User: The target is a cupin type-2 domain-containing protein from a Thermoproteota archaeon.

Target sequence: MSDTFLFYPANCTVEPVVGRIEDVEEEVVSNAVKVYRRWLISRVHGSENFAIRLFRIEKGGMSPPDSHKWEHGVVILSGSGVVTLNGREYEVKPGTFLFIPPGTEHSFRQTGEDDLVFICIIPGYAVPPGK

Starting nanobody, numbered sequentially: QVQLVESGGGLVRPGGSLRLSCAASGSSISDYGLGWYRQAPGKQRELVARITIRGTTWYADSVKGRFTISRDNAKNAVYLQMNSLKPEDTAVYYCNAKDYDDDDLDYWGQGTQVTVSS

Co-folded model of the target and the binder:
């Protein structure tokens, strides 16, 4: 009998999750400037199709130009900034939402006096191991 | 998995030039965003320049107009041309590669020292 498992063991239970952002550990995004991230919902919670991350960019910070094979869904929660999408700048504020298609070069720059805080949703397949 | 090795650092007088090279092995850099970072003693590591897989560049204000990042995918290398060097540019310079298939997967070199002094 051959058991080939490409997934977690059968006793890996998926339970509902209710939490508070402030209880999730914040990590530094090392290849950016003053950018911090929290993994709110991801593979470790049993989410196969998407992950939800919260980003915080401190005053003067930025996420430099980048592109990926996956899309991003973004909702701005607080602060202000400029998002550059394929070279075009968009001013953003709380309530702004964005769809960033696969391959779109994008960058985020904080402006104003408050941290720029936003939700970023990515496909499950883009989630790195251990998240 | 990519391994990165920086070279070209050294001692140079103010106003001089250096060209840093970062040789990559293990994977083609064509699928990576690439960058140069620096860290001076007692300071945080700071982003100096980045270049995307499509060639879009970004520079810190402190180096804009003096430094140029470039990539040569055929040679599997990224470069930083540093002109009009100032004592404030003294630091260990690190090469970084970010995998476009994994949001959190970065590779770093061990660094090369650049010293700008009279």
């Amino acid at each position: 009998m051959s058991d080939t498992f490409l997934f977690y063991p059968a006793n890996c239970t998926v339970e509902p999750v209710v939490g508070r952002i402030e209880d999730v550990e914040e990590e530094v995004v090392s290849n950016a400037v003053k950018v911090y991230r929290r993994w709110l919902i991801s593979r470790v919670h049993g989410s196969e199709n998407f992950a939800i991350r919260l980003f915080r960019i401190e005053k003067g910070g930025m996420s430099p130009p980048d592109s990926h094979k996956w899309e991003h869904g973004v909702v701005i929660l607080s602060g202000s900034g400029v998002v550059t999408l394929n070279g075009r700048e968009y001013e953003v504020k709380p309530g702004t939402f964005l769809f960033i298609p696969p391959g779109t070069e994008h960058s985020f720059r904080q402006t104003g006096e408050d941290d720029l805080v936003f939700i970023c949703i990515i496909p499950g397949y883009a989630v790195p191991p251990g998240k | 998995q990519v391994q990165l090795v920086e070279s070209g650092g050294g001692l140079v007088r103010p106003g001089g030039s250096l060209r840093l090279s970062c040789a990559a092995s293990g994977s083609s850099i064509s699928d990576y965003g690439l960058g140069w970072y620096r860290q001076a003693p007692g300071k945080q590591r700071e982003l100096v320049a980045r270049i995307t897989i499509r060639g879009t560049t970004w520079y810190a204000d402190s180096v804009k107009g003096r430094f140029t990042i470039s990539r040569d995918n055929a040679k599997n290398a990224v470069y930083l041309q540093m002109n009009s060097l100032k004592p404030e540019d003294t630091a260990v310079y690190y090469c970084n590669a970010k995998d476009y298939d994994d949001d959190d997967l970065d590779y770093w070199g061990q660094g090369t020292q650049v010293t700008v002094s009279s």

Expert: All structures and binding effects here are model predictions, so experiments might show something different.

User: Is histidine in place of the binder's Tyr100 an improvement over the starting design?

Expert: No, it is predicted to be a large step backward. Tyr100, in CDR3, rests against the target's Ser67, while the histidine candidate has no reliable docking position. The smaller, more polar ring may fit this surface poorly, but that is an inference.

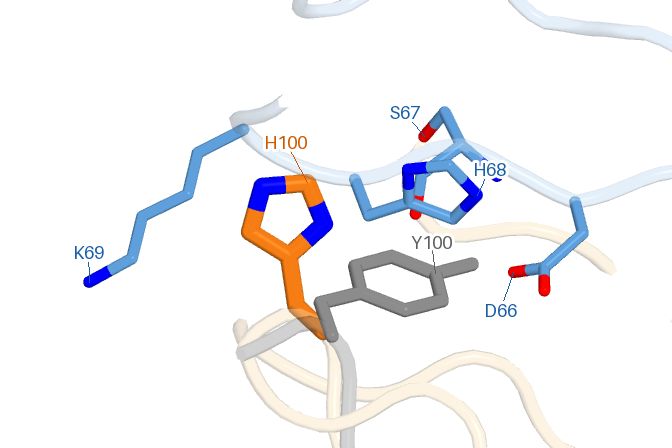
Histidine in place of Tyr100 near target Ser67, His68 and Lys69, with the old side chain gray, the new one orange and target residues blue. The close-ups each come from a single predicted structure, whose polar contacts are dashed; the text counts only contacts that most of the models share.

User: Do serine in place of Asn96, arginine in place of Lys98 and valine in place of Asp103 make the binder stickier?

Expert: No, much less sticky in the model. Originally, Asn96 grazes the target's Asn31, Lys98 forms a salt bridge with its Asp66, and Asp103 pairs with its Arg37 and Arg53. This candidate also fails to settle convincingly, and no single edit can be blamed.

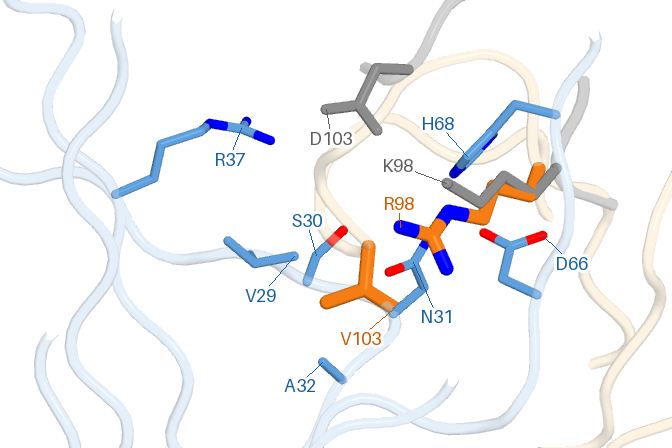
Valine in place of Asp103 and arginine in place of Lys98, overlaid on the earlier pose near target Asn31, Arg37 and Asp66.

User: What about lysine in place of Arg54 with alanine in place of Asp103? Worth it?

Expert: Probably, yes. A gain in binding is predicted, and this becomes the current lead. In CDR2, Lys54 trades a hydrogen bond to the target's Asn86 for one to its Gly103 backbone. Ala103 gives up the salt bridges but stays against the target's Trp70 and gains a backbone hydrogen bond with its Ala126.

Nearby, binder Tyr100 and Asp101 gain hydrogen bonds to target Lys69 and Trp70 respectively, while binder Asp102 and Asp104 loosen from target Pro128. A small side chain may let CDR3 seat better, though the two edits share the credit.

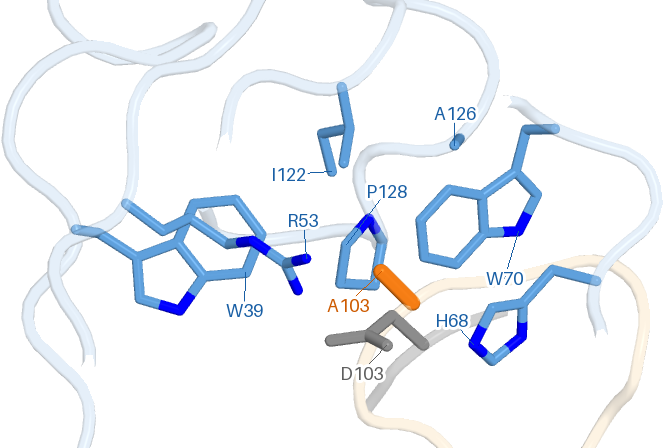
Alanine in place of Asp103, with target Arg53, Trp70 and Ala126.

User: Weaker or stronger: the current lead with threonine in place of Lys98?

Expert: Stronger, by prediction, so the edit is kept. The salt bridge to the target's Asp66 becomes a hydrogen bond, and threonine also nestles against the target's Asn31. A compact, branched side chain may suit this space better than a long, flexible one.

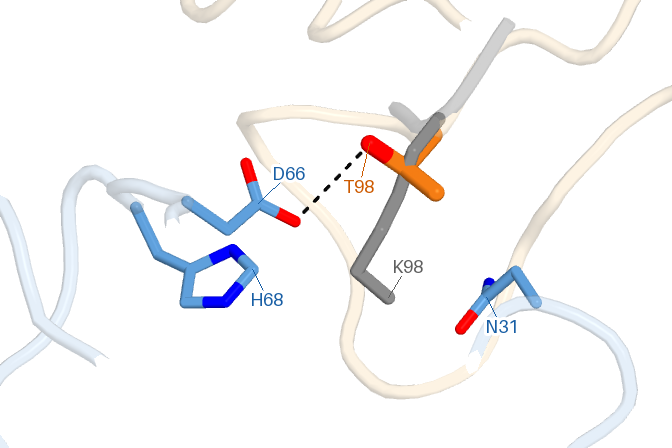
Threonine in place of Lys98, with target Asn31 and Asp66.

User: Compare tryptophan in place of Tyr100 with the current lead: which is predicted to bind more tightly?

Expert: Neither; they look equivalent in the model, and tyrosine stays. Both lie along the target's Ser67, His68 and Lys69 and make a backbone hydrogen bond with Lys69. Tryptophan also reaches the target's Gly103, to no evident benefit.

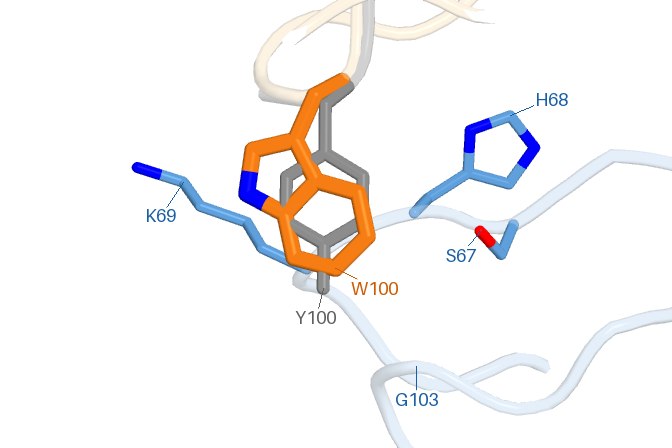
Tryptophan in place of Tyr100, with target Ser67, His68, Lys69 and Gly103.

User: Is glutamate in place of Asp106 an improvement?

Expert: No, the prediction is a step backward. Aspartate hydrogen-bonds to the target's Asn31, and the longer glutamate reaches Ser30 as well. However, binder Asp104 loses its hydrogen bond to the target's Trp39, so the extra reach may unsettle the rest of CDR3.

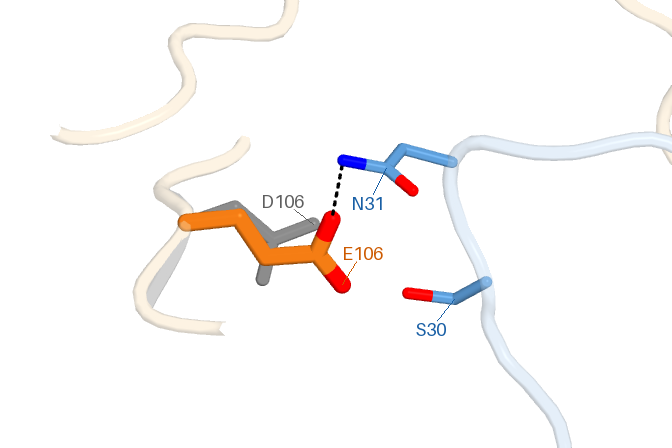
Glutamate in place of Asp106, with target Ser30 and Asn31.

User: Do proline in place of Asp99, tryptophan in place of Tyr100 and isoleucine in place of Asp102 make it stickier?

Expert: Yes, it is predicted to be stickier, and all three edits enter the current lead. Both aspartates only brush the target. Ile102 now sits against the target's Pro128, a natural nonpolar pairing, while Pro99 makes no lasting contact and may stiffen the loop. Trp100 keeps the hold on target His68 and Lys69 but leaves Ser67.

The gain comes despite losing binder Thr98's hydrogen bond to target Asp66 and binder Asp101's salt bridge to target Lys69. Tryptophan alone makes no predicted difference, which suggests the other edits matter, separately or in combination.

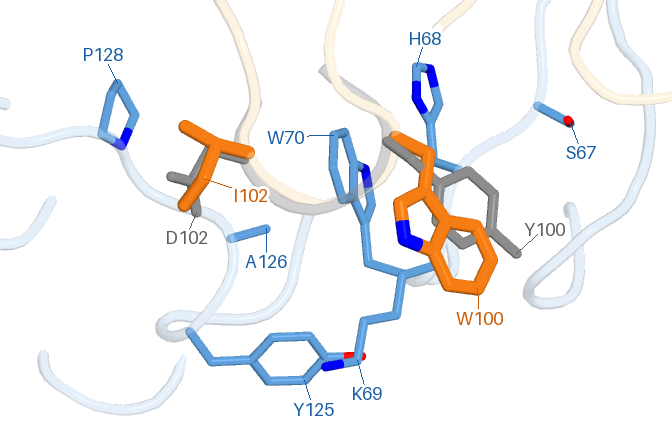
Tryptophan in place of Tyr100 and isoleucine in place of Asp102, with target His68, Lys69 and Pro128.

User: Is proline in place of Asp101, with isoleucine in place of Asp106, worth it?

Expert: Probably not; binding is predicted to fall sharply. Pro101 still touches the target's Lys69. Ile106 leans on the target's Asn31 but cannot make the hydrogen bond that Asp106 now makes to its Ser30. That loss or a constrained backbone could contribute, although the contacts hardly explain so large a drop.

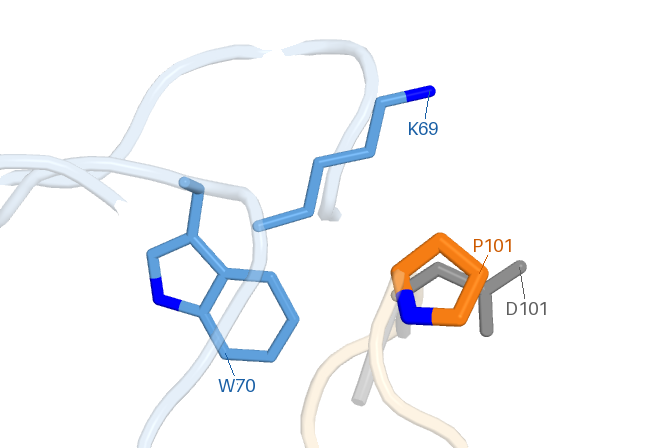
Proline in place of Asp101, with target Lys69 and Trp70.

User: Weaker or stronger: asparagine in place of Asp101 with leucine in place of Ala103?

Expert: Much weaker, the model says. Asn101 stays against the target's Lys69. Leu103 spreads across the target's Trp39, Trp70 and Pro128 but loses the backbone bond to Ala126. Binder Ile102 comes off Pro128 and binder Asp104 off Trp39, so leucine may be crowding its neighbors, though the lost charge at 101 could matter too.

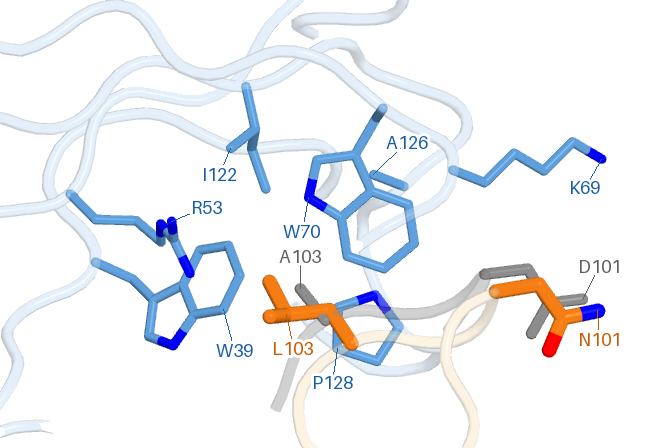
Leucine in place of Ala103 and asparagine in place of Asp101, with target Trp39, Lys69, Trp70 and Pro128.

User: Which is expected to bind more tightly, the current lead or a candidate with serine in place of Trp100 and aspartate in place of both Ile102 and Ala103?

Expert: The current lead, by a wide predicted margin. Ser100 makes a backbone hydrogen bond to the target's His68 but loses the ring's contacts with His68 and Lys69. Asp102 only skims the target's Pro128. Asp103 regains a salt bridge with its Arg53 but drops the bond to Ala126, and binder Asp104 leaves target Trp39. The added charge apparently cannot offset these losses.

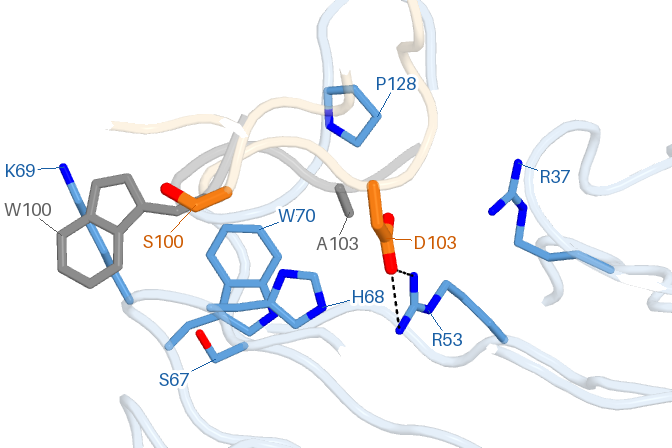
Aspartate in place of Ala103 and serine in place of Trp100, with target Arg53, His68, Lys69 and Trp70.

User: Is tyrosine in place of Arg50 an improvement?

Expert: No, a large step backward is predicted. Arg50, in CDR2, lies against the target's Pro64, and with tyrosine no dependable binding arrangement emerges. A rigid ring may not fit where the flexible arginine does, but there are no modelled contacts to confirm that.

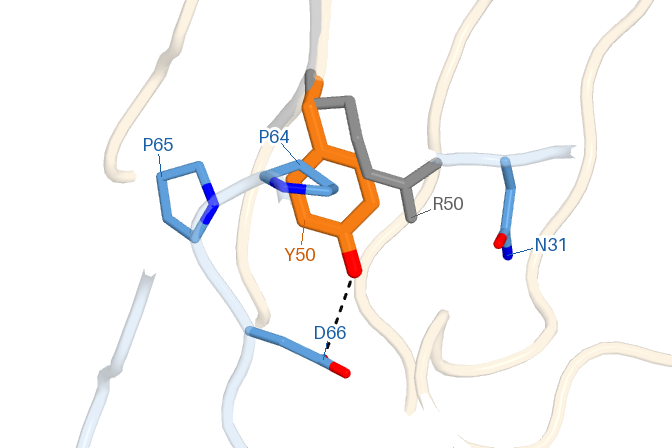
Tyrosine in place of Arg50, with target Pro64, Pro65 and Asp66.

User: Do tyrosine in place of Trp100, aspartate in place of Ala103 and glutamate in place of Asp106 make it stickier?

Expert: No, less sticky by prediction. Tyr100 keeps tryptophan's contacts and adds the target's Ser67. Asp103 pairs with the target's Arg53 while retaining the bond to Ala126, and Glu106 still bonds to its Ser30. Yet binder Asp104 loses its hydrogen bond to target Trp39, as it does with Glu106 alone, making glutamate a plausible contributor.

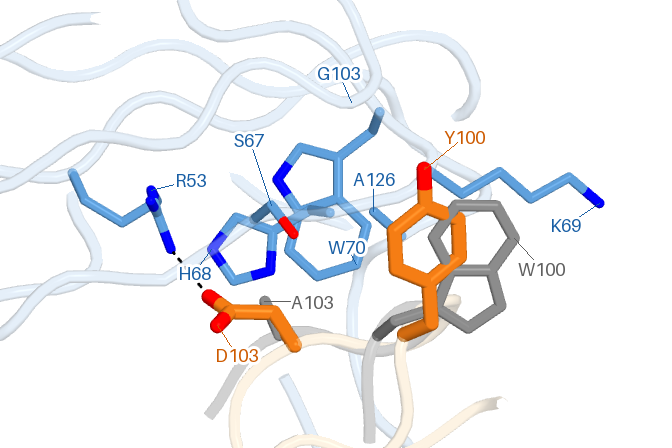
Aspartate in place of Ala103 and tyrosine in place of Trp100, with target Arg53, Lys69, Trp70 and Ala126.

User: Would threonine in place of Ile102 with asparagine in place of Asp104 be worth it?

Expert: Probably not; a steep fall in binding is expected. Asp104 forms salt bridges with the target's Arg37 and Arg53 and hydrogen-bonds to its Trp39. Neutral Asn104 abandons these for the target's Pro128, Pro129 and Lys131, while Thr102 moves from Pro128 to Trp70 and Ile122. The binder shifts, pulling Trp100 off target His68 and Lys69. Losing the charge is a likely cause, though it is not tested alone.

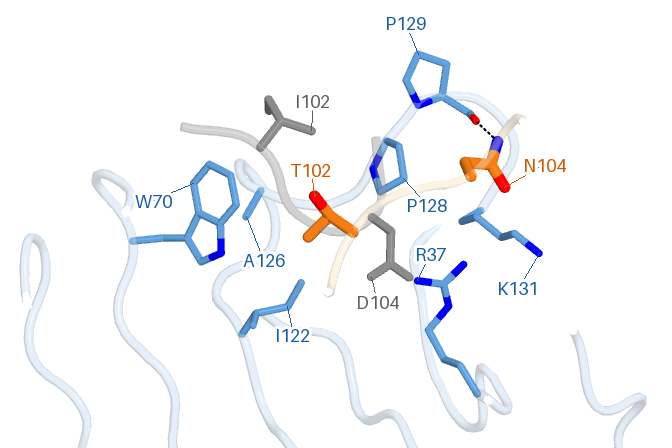
Asparagine in place of Asp104 and threonine in place of Ile102, with the old binder overlaid on the new pose near target Arg37, Trp70 and Pro128.

User: Weaker or stronger: histidine in place of Lys54 with isoleucine in place of Asp101?

Expert: Weaker in the model. His54 keeps lysine's contacts with the target's Gly103 and Glu105 and adds a hydrogen bond to its Ser67, while Ile101 still meets its Lys69. The contacts don't explain the decline, though each edit removes a charge near an opposite one on the target.

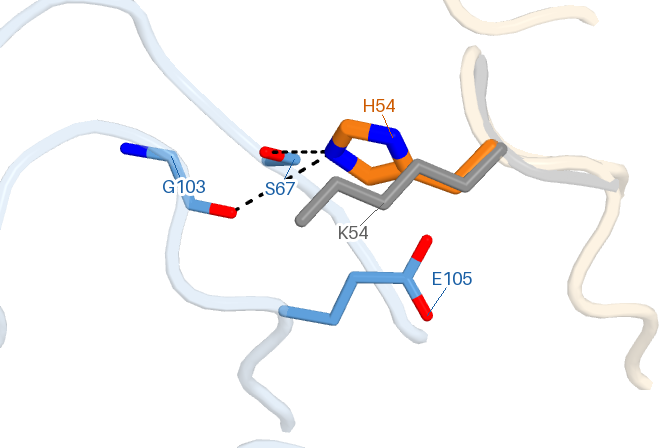
Histidine in place of Lys54, with target Ser67, Gly103 and Glu105.

User: Compare asparagine in place of Thr98 with the current lead: which is predicted to bind more tightly?

Expert: The current lead, by far, according to the model. Thr98 now only lightly touches the target's Asn31 and Asp66. Asn98 gains a hydrogen bond to Asn31 involving the backbone, but the binder repositions and Trp100 loses target His68 and Lys69. Threonine's value may lie in shaping the loop.

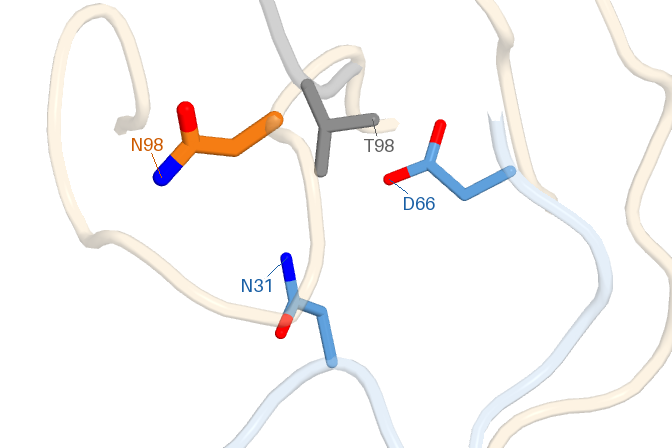
Asparagine in place of Thr98, with target Asn31 and Asp66.

User: Is arginine in place of Thr52 an improvement?

Expert: No, it is a large predicted step backward. Thr52, in CDR2, touches the target's Pro65 and hydrogen-bonds to its Glu105. Arginine makes a salt bridge with Glu105 but loses Pro65. Binder Lys54 also lets go of target Gly103 and Glu105, and framework Leu47 leaves target Val33, suggesting arginine is too bulky here.

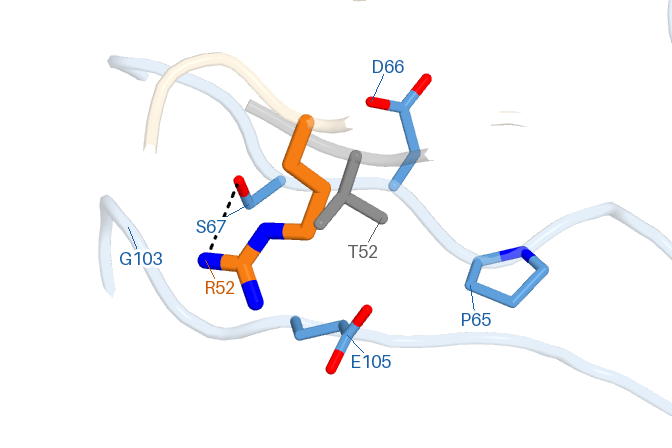
Arginine in place of Thr52, with target Pro65, Gly103 and Glu105.

User: Does leucine in place of Ile102 make it stickier?

Expert: No, far less sticky in the model. Leucine keeps the target's Pro128 and adds its Trp39 and Trp70, but the whole binder moves. Binder Leu47, Lys54 and Trp100 lose their contacts with target Val33, Gly103 and His68 respectively. The different branching may draw the loop into a less favorable position.

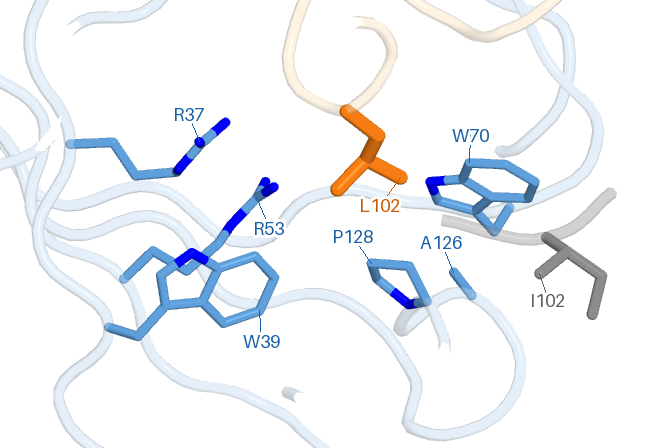
Leucine in place of Ile102, with the old binder overlaid on the new pose near target Trp39, Trp70 and Pro128.

User: Is glutamine in place of Trp100, with tyrosine in place of Ala103, worth it?

Expert: Probably not; binding is predicted to drop steeply. Gln100 keeps only the backbone bond to the target's Lys69. Tyr103 leaves the target's Trp70 and Ala126 for Pro128, which binder Ile102 vacates, and binder Asp104 loses its hydrogen bond to target Trp39. Either the missing ring at 100 or the bulk at 103 could be responsible.

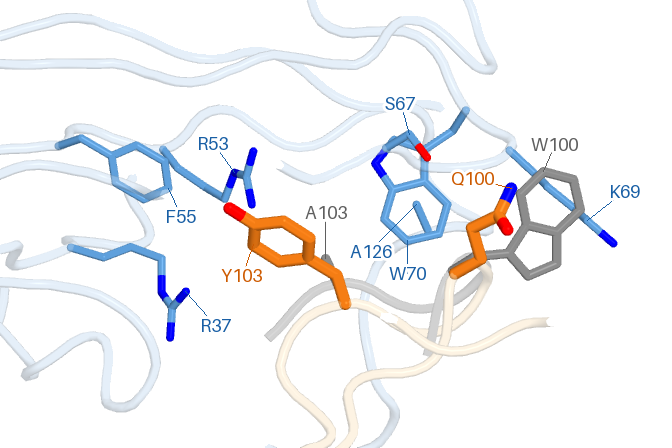
Tyrosine in place of Ala103 and glutamine in place of Trp100, with target Lys69, Trp70 and Ala126.

User: Which design comes out best overall?

Expert: The current lead, carrying Lys54, Thr98, Pro99, Trp100, Ile102 and Ala103. It has a confidently modelled interface and is predicted to bind far better than the start.

Final sequence: QVQLVESGGGLVRPGGSLRLSCAASGSSISDYGLGWYRQAPGKQRELVARITIKGTTWYADSVKGRFTISRDNAKNAVYLQMNSLKPEDTAVYYCNATPWDIADLDYWGQGTQVTVSS

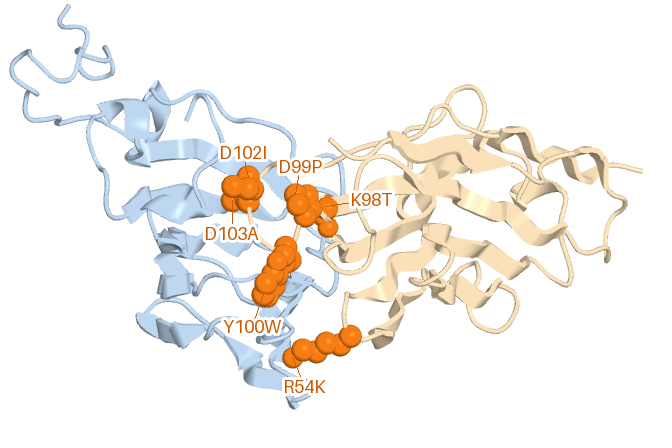
The final complex, with the target pale blue, the binder pale orange and side chains that differ from the start as orange spheres.

User: What does this target want from a binder?

Expert: In CDR3, the predictions favor tyrosine or tryptophan at 100 along the target's His68 and Lys69, and aspartate at 104 facing its Arg37, Arg53 and Trp39. Between them they favor Asp101 beside target Lys69, Ile102 on target Pro128 and a small Ala103 against target Trp70, although support for 101, 103 and 104 comes from combined edits. Threonine suits 98, the best design has proline at 99, and the short Asp106 suits target Ser30.

In CDR2, they favor Arg50 against the target's Pro64, with compact Thr52 and Lys54 around its Glu105. Binder Tyr37, Leu47, Thr56, Trp58 and Trp108 complete the interface but are never varied.

The predictions argue against a small or polar substitute for the ring at 100, bulk at 52 or 103, tyrosine at 50, asparagine at 98, leucine at 102 and glutamate at 106. They also disfavor gaining a local contact at the expense of established ones: a new salt bridge from binder Arg50 to target Asp66 appears repeatedly, each time in a candidate predicted to bind far worse.